# Editing a minibinder against a YHS domain-containing protein

A phenylalanine that follows a glycine and a proline in a loop is the most distinctive residue of this site on the target, a YHS domain-containing protein. The binder is a helical miniprotein of 92 residues. All structures and binding effects described here are computed predictions, and none is measured.

Target sequence: MNMKKITMHVVALLITQISLAQVAPVDENNLAVGGYDVVAYFSGKATKGKAAVSVVHKGATYHFSSKENKAAFRKNPEAYLPQYGGYCAWGVAEKSSKFPVDPETFKVLDGKLYLFFNGPFNGSTFNSLEPWNANEAELLTKADNNWPKIR

Starting binder: DDLLDILDGAPALKYSFLIQYLENPEASAKDPKIQRLAKQFFGKDISDGKGISKEAARKELAEAKELLEKYKDNEKLADYYEKVEELEKKYQ

Backbone model:
């Protein structure tokens, strides 16, 4: 059975979409955030960490650019983890979906780290931080409401 | 935007990425951002610069076509369906 059944069930399409399109927040080596230093974001910069400076936390490996950042993470990991499991905040808000992210496209808002899809789309580039910034307060509320439902 | 609005979610990103990638796979395979997305969407490591195999491309195109068939009468998505059909011929 194929396209005819899918065409007839628009609601089932959303369920099928979730199954087909789910993207893991870690790579095949359980490396989080593409190896970017999650502490460094809070200093305003996307910085790639070093494999030699790492912590395993809840099954995921995190790389850090300095021993100081590693120590800060160990002391309070929850303070530095990206919201929404490290999935795109715009995707959670607007599509109730787990989109991959560009580790270079981020925002720290009220002490919390948000990551965003930014990549090829529709023959050009889609940077999801742009529509996020245009309607941030509303989208933040929507993402917070949606995330527990798709976690 | 139209694809995101109608398909709702990650499949729109995946299929748009697939189409754009398969139009120029060798040049695209050298871009680190493309390599990261290929791993995330298809589970494929393309860092060797050769891209995904013809067999993998056929599989992904067949899945995209199956989904897009539901929207074959939608004027805004007809172009995507046609692009997938063209790419299927290229990767036969």
């Amino acid at each position: 059975m194929n396209m005819k059944k899918i065409t007839m069930h628009v609601v089932a399409l959303l369920i099928t979409q979730i199954s087909l399109a789910q993207v893991a927040p870690v790579d095949e080596n359980n490396l989080a955030v593409g190896g970017y230093d999650v502490v460094a974001y809070f200093s305003g910069k996307a910085t790639k960490g070093k494999a030699a400076v790492s912590v395993v936390h809840k099954g995921a490996t995190y790389h850090f650019s300095s021993k100081e950042n590693k120590a800060a993470f160990r002391k309070n990991p929850e303070a530095y983890l990206p919201q929404y499991g490290g999935y795109c905040a715009w995707g959670v808000a607007e599509k109730s979906s787990k989109f991959p992210v560009d580790p270079e496209t981020f925002k720290v808002l009220d002490g919390k780290l948000y990551l965003f899809f930014n990549g090829p789309f529709n023959g050009s580039t889609f940077n999801s931080l742009e529509p996020w910034n245009a309607n941030e307060a509303e989208l933040l509320t929507k993402a917070d409401n949606n995330w527990p439902k798709i976690r | 935007d139209d694809l995101l609005d109608i398909l709702d979610g990650a499949p729109a990103l995946k299929y748009s990425f697939l189409i754009q990638y398969l139009e120029n796979p060798e040049a695209s395979a050298k871009d680190p951002k493309i390599q990261r997305l290929a791993k995330q969407f298809f589970g494929k490591d393309i860092s060797d610069g050769k891209g995904i195999s013809k067999e993998a491309a056929r599989k992904e195109l067949a899945e995209a076509k199956e989904l897009l068939e539901k929207y074959k009468d939608n004027e805004k998505l007809a172009d995507y369906y046609e692009k997938v059909e063209e790419l299927e011929k290229k990767y036969q």

That loop residue, target Phe121, initially meets binder Leu3, Leu4, Leu13 and Ser16. Binder Leu37 rests against target Pro100 and Pro120, and salt bridges reach target Glu28, Lys95 and Asp102. Each round edits the template, meaning the best binder so far, and is compared with it.

## Round 1: leucine 13 to methionine, lysine 33 to glutamate

In this binder, the two edits reduce predicted binding. Met13 keeps the leucine's contacts with target Phe99, Phe117 and Phe121. Glu33 touches target Pro120 but loses the lysine's salt bridge to target Asp102. Reversing a charge near that aspartate is a plausible cost, although neither edit is tested alone. The template stays.

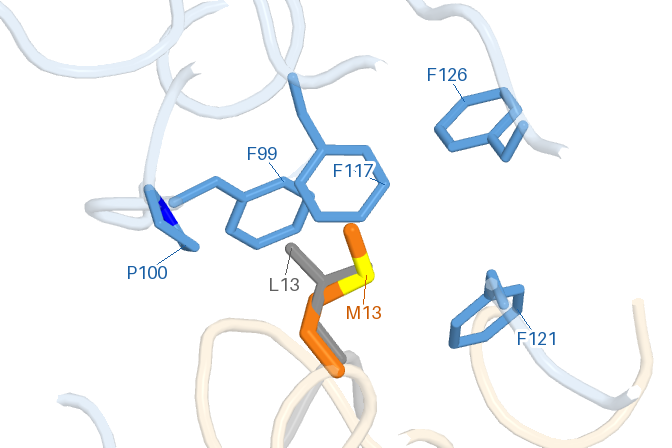
Leucine 13 to methionine, with the old side chain gray, the new one orange, and target residues including Phe99, Phe117 and Phe121 blue. In every panel, a dashed line is a polar contact in that particular model; the description keeps to bonds found in a majority of the models.

## Round 2: glutamate 63 to arginine

Against this target, glutamate 63 to arginine has essentially no predicted effect. Neither side chain holds a lasting contact with the target, which probably explains why either charge is tolerated. The edit is not kept.

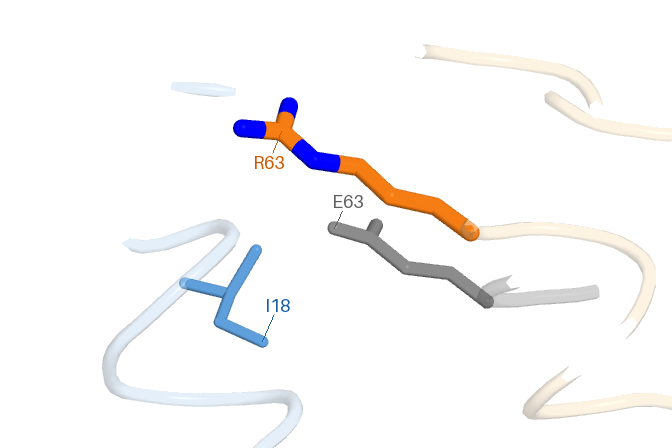
Glutamate 63 to arginine, shown with target Ile18.

## Round 3: glutamine 40 to alanine

According to the model, glutamine 40 to alanine likely enhances binding. The glutamine lies against target Val23 and Pro100, whereas alanine only grazes them. Added contact therefore does not explain the gain, but a small, helix-favoring residue may suit this nonpolar patch better than a polar amide. Ala40 enters the template.

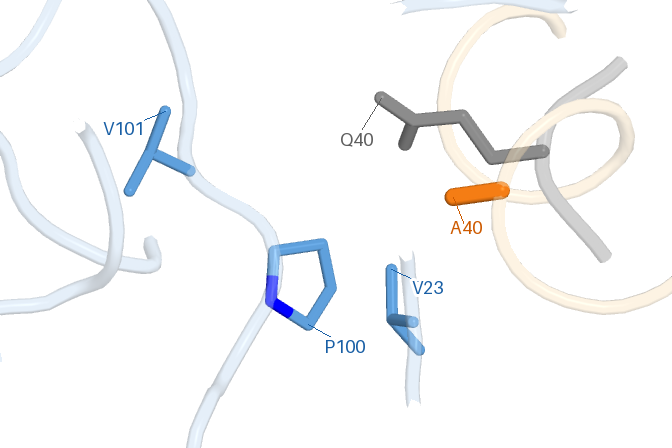
Glutamine 40 to alanine, with target Val23, Pro100 and Val101.

## Round 4: leucine 13 to isoleucine, glutamine 20 to methionine, leucine 37 to isoleucine

The computed verdict on this variant is strongly destabilizing for binding. The binder shifts, and Ile13 exchanges target Phe121 for Pro100. Met20 lacks the glutamine's hydrogen bonds to the target backbone at Gly123 and Ser124, while Ile37 loses the leucine's close fit against target Pro100, Phe117 and Pro120. Isoleucine branches nearer the backbone and may fit poorly here, but the three effects cannot be separated. All are discarded.

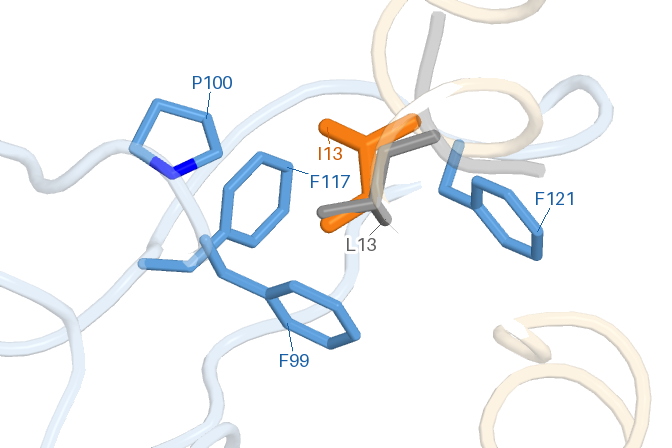
Leucine 13 to isoleucine, with target Phe99, Pro100, Phe117 and Phe121.

## Round 5: glutamate 63 to methionine

Were the binder to take on this edit, the expected result would be no appreciable change in binding. Like glutamate and arginine, methionine finds no steady partner on the target from this position. The template keeps Glu63.

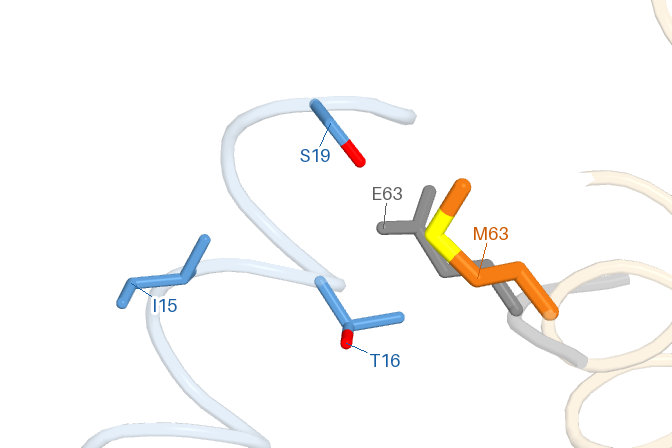
Glutamate 63 to methionine, shown with target Ile15, Thr16 and Ser19.

## Round 6: aspartate 8 to glutamate, leucine 37 to glutamate

In this binder, the pair sharply reduces predicted binding. In the template, the backbone of loop residue Asp8 hydrogen-bonds to target Ser97, and Leu37 covers target Pro100, Phe117 and Pro120. The variant cannot be placed reliably, so its contacts are unknown. Burying a carboxylate among those nonpolar rings is the likelier problem. Neither edit is kept.

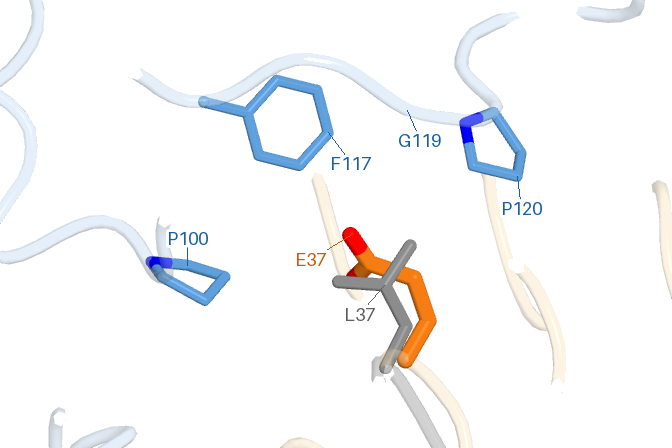
Leucine 37 to glutamate, with target Pro100, Phe117, Gly119 and Pro120.

## Round 7: leucine 4 to tyrosine, arginine 36 to phenylalanine

For this target, the combination is predicted to be unfavorable. Tyr4, in the first helix, retains the leucine's contact with target Phe121 and adds Trp90, Lys95 and Phe99. Phe36 still meets target Pro103 but gives up the arginine's salt bridge to Asp102. The lost charge pair may outweigh the wider contact, or the tyrosine may itself fit badly. The template is unchanged.

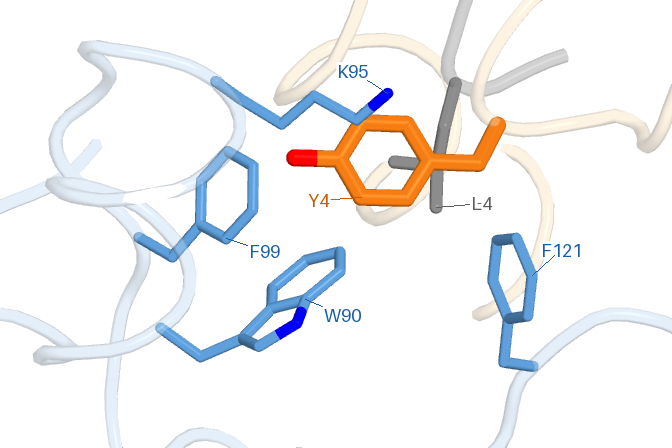
Leucine 4 to tyrosine, with target Trp90, Lys95, Phe99 and Phe121.

## Round 8: proline 11 to methionine, phenylalanine 17 to arginine

The model indicates that these edits to the second helix likely diminish binding greatly. In the template, Pro11 has no persistent target contact and Phe17 lies on target Pro120. No dependable arrangement emerges for the variant. Arginine may spoil a favorable pairing of rings, though removing the proline could also alter the start of the helix. Both edits are dropped.

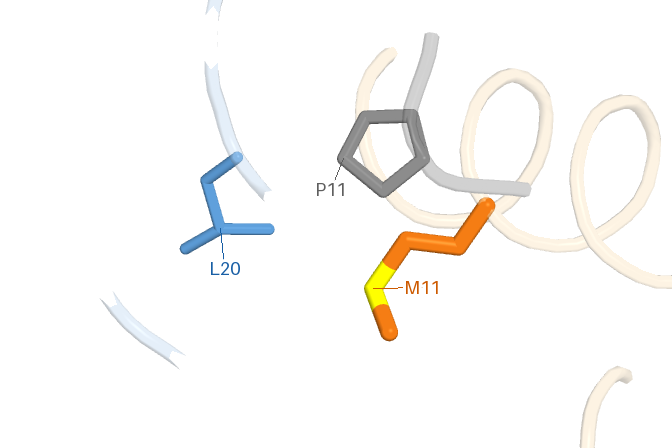
Proline 11 to methionine, with the variant superimposed on the earlier design's pose and target Leu20 drawn.

## Round 9: glycine 9 to serine, phenylalanine 41 to glutamine

This variant is computed to be strongly destabilizing for binding. Ser9 presses on target Phe99, which the glycine only brushes, while Gln41 keeps target Pro100 but loses Val23. The binder moves, and its Lys33 no longer pairs with target Asp102. The aromatic ring may be needed as an anchor, although the loop glycine's flexibility could matter too. The template stands.

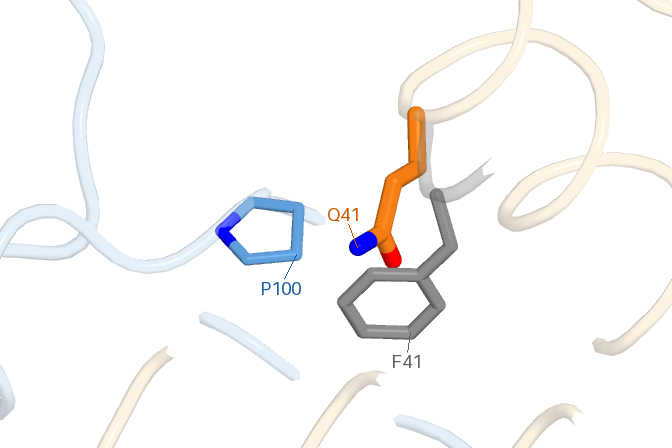
Phenylalanine 41 to glutamine beside target Pro100, with the old binder superimposed on the new pose.

## Round 10: alanine 12 to methionine, serine 16 to threonine, leucine 37 to serine

Were the binder to adopt all three, the predicted result would be a large loss of binding. In the template, Ala12 skims target Phe121, and Ser16 touches that ring while hydrogen-bonding to the backbone of target Asn122. The variant's placement is too uncertain to assign contacts. Larger residues could crowd this loop, and serine probably cannot replace the nonpolar bulk of binder Leu37. None is retained.

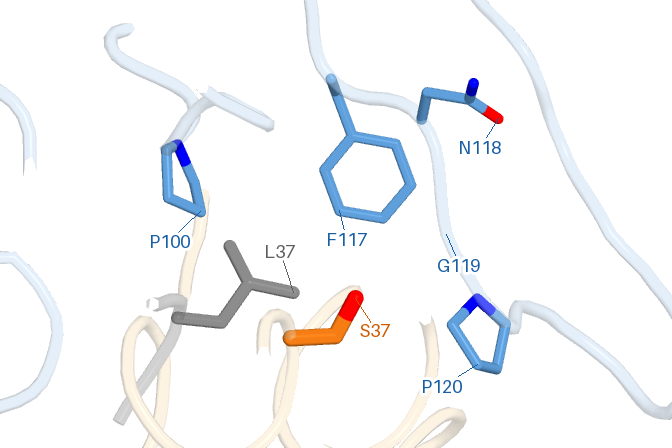
Leucine 37 to serine, with target residues including Pro100, Phe117 and Pro120.

## Round 11: alanine 10 to methionine, glutamine 20 to phenylalanine

In this binder, the two edits boost predicted binding. Ala10 only brushes target residues 97 to 99, whereas Met10 reaches target Pro100. Phe20 stays on target Pro120 but forfeits the glutamine's hydrogen bonds to the target backbone. Elsewhere, binder Lys33 gains hydrogen bonds to target Asn118, and binder Leu37 loses contact with Pro120. Nonpolar cover for both prolines may account for the gain, though neither edit is isolated. Both join the template.

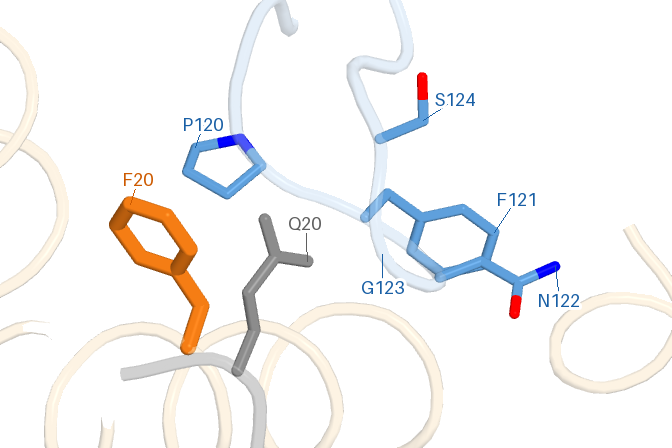
Glutamine 20 to phenylalanine, with the target segment from Pro120 to Ser124.

## Round 12: leucine 4 to isoleucine, glutamate 63 to arginine, tyrosine 80 to phenylalanine

Against this target, the set is modelled as favorable. Ile4 keeps the leucine's contacts with target Trp90 and Phe121 and adds Phe126. Position 63 still has no steady partner, and Phe80 loses the tyrosine's packing and hydrogen bond with target Asn122. A better fit among the aromatic rings is a reasonable explanation, but the edits are only judged together. All three are carried forward.

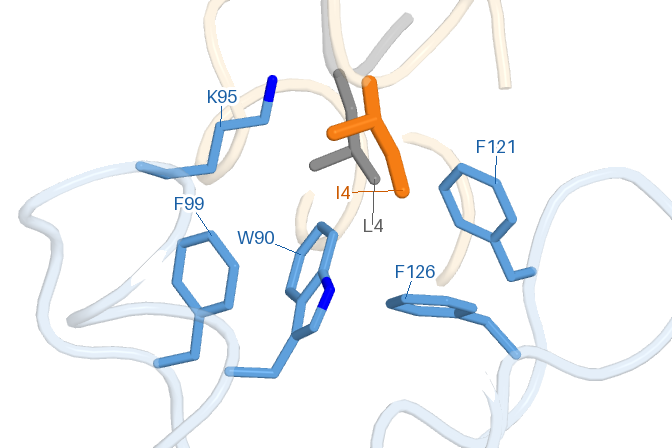
Leucine 4 to isoleucine, with target residues including Trp90, Phe121 and Phe126.

## Round 13: glycine 49 to alanine

By the model's account, glycine 49 to alanine likely diminishes binding. Neither residue engages the target steadily, so the contacts offer no explanation. This binder loop may need a backbone shape that glycine adopts more easily. The template keeps Gly49.

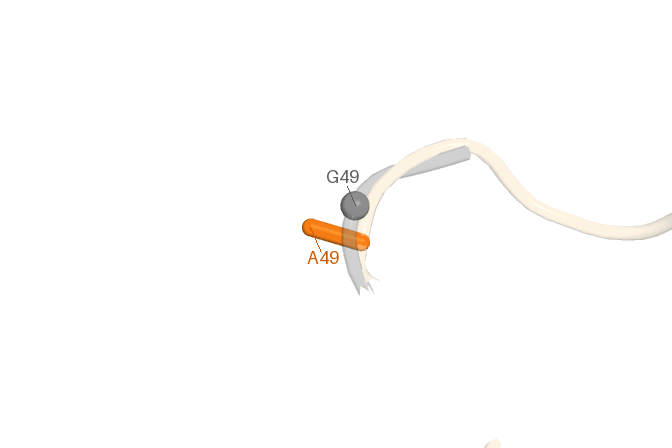
Glycine 49 to alanine, with no target residue near enough to draw.

## Round 14: phenylalanine 41 to aspartate

The computed verdict on phenylalanine 41 to aspartate is severely destabilizing for binding. Phe41 sits against target Pro100 and Phe117, and with aspartate there the binder has no reliable position. This single edit isolates the position and suggests that the patch needs a large nonpolar partner, consistent with round 9. Phe41 remains.

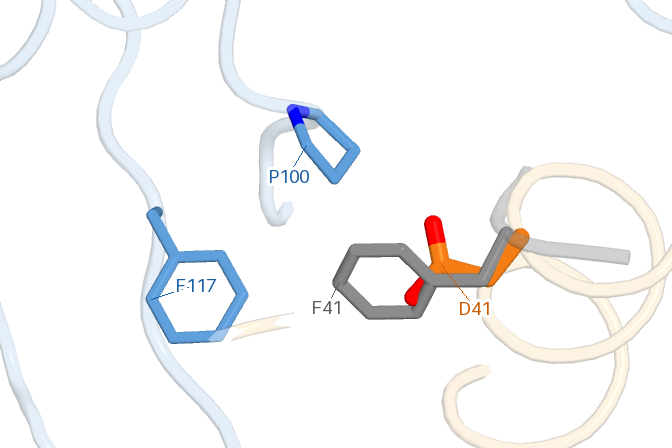
Phenylalanine 41 to aspartate beside target Pro100 and Phe117, with the variant superimposed on the earlier design's pose.

## Round 15: arginine 36 to methionine, phenylalanine 41 to valine, aspartate 48 to glutamate

Were the binder to take on these edits, a large loss of binding would be expected. Met36 keeps target Pro103, adds Tyr36 and removes a positive charge near target Lys48. Binder Glu48, unlike the aspartate, does not sit close to target Glu28. Val41, however, loses target Phe117 and scarcely reaches Pro100, and the binder shifts. Valine is probably too small, at a cost exceeding any relief from repulsion. The template stays.

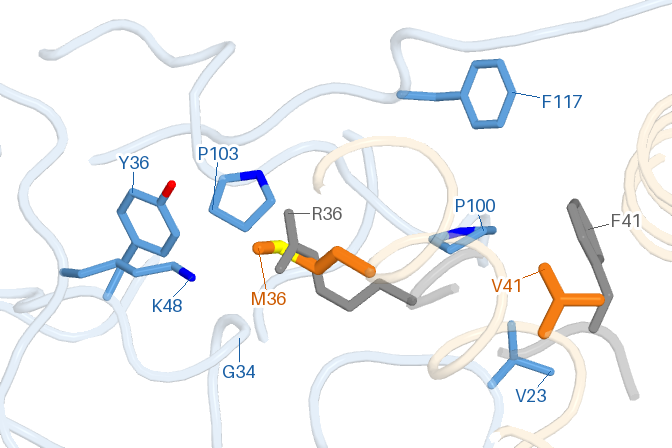
Arginine 36 to methionine and phenylalanine 41 to valine, with target residues including Tyr36, Lys48, Pro100, Pro103 and Phe117.

## Round 16: isoleucine 4 to lysine, lysine 39 to arginine

In this binder, the pair reduces predicted binding. Lys4 loses the isoleucine's contacts with target Trp90, Phe121 and Phe126, and binder Asp5 parts from target Lys95. Arg39 keeps the lysine's charge but not its salt bridge to target Glu28. These losses could each contribute, and a restored bridge from binder Arg36 to target Asp102 apparently does not compensate. Neither edit is kept.

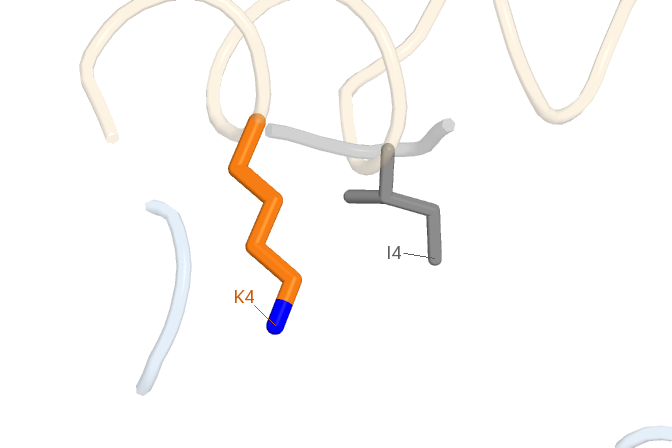
Isoleucine 4 to lysine, with the old binder superimposed on the new pose and no target residue near enough to draw.

## The resulting design and what the target wants

The best design is the template from round 12, which differs from the start by Ile4, Met10, Phe20, Ala40, Arg63 and Phe80. Its predicted binding is far better than the starting binder's, and its interface is modelled with confidence.

Final binder: DDLIDILDGMPALKYSFLIFYLENPEASAKDPKIQRLAKAFFGKDISDGKGISKEAARKELARAKELLEKYKDNEKLADFYEKVEELEKKYQ

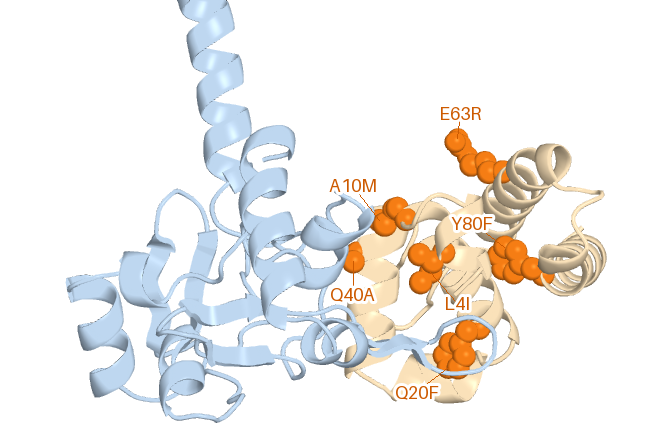
The final complex, with the target pale blue, the binder pale orange and side chains that differ from the start as orange spheres.

The predictions favor nonpolar cover for the target's aromatic rings and prolines. The clearest requirement is a large nonpolar side chain at binder position 41, where phenylalanine joins Leu37 against target Pro100 and Phe117. Every variant replacing either fares far worse, although Leu37 is never edited alone. Beside them, alanine is preferred to glutamine at position 40.

With less direct support, the predictions favor an aliphatic residue at binder position 4 among target Trp90, Phe121 and Phe126, methionine at 10 against target Pro100, and phenylalanines at 17 and 20 against target Pro120. Binder Leu13 and the small Ala12 and Ser16 complete the fit around target Phe121, while binder Asp5, Lys33 and Lys39 pair with target Lys95, Asp102 and Glu28, respectively.

The predictions argue against charged or polar replacements at the nonpolar anchors, against breaking those three salt bridges, and against exchanging binder Gly49 for alanine. Position 63, which has no steady contact with the target, tolerates every side chain tried.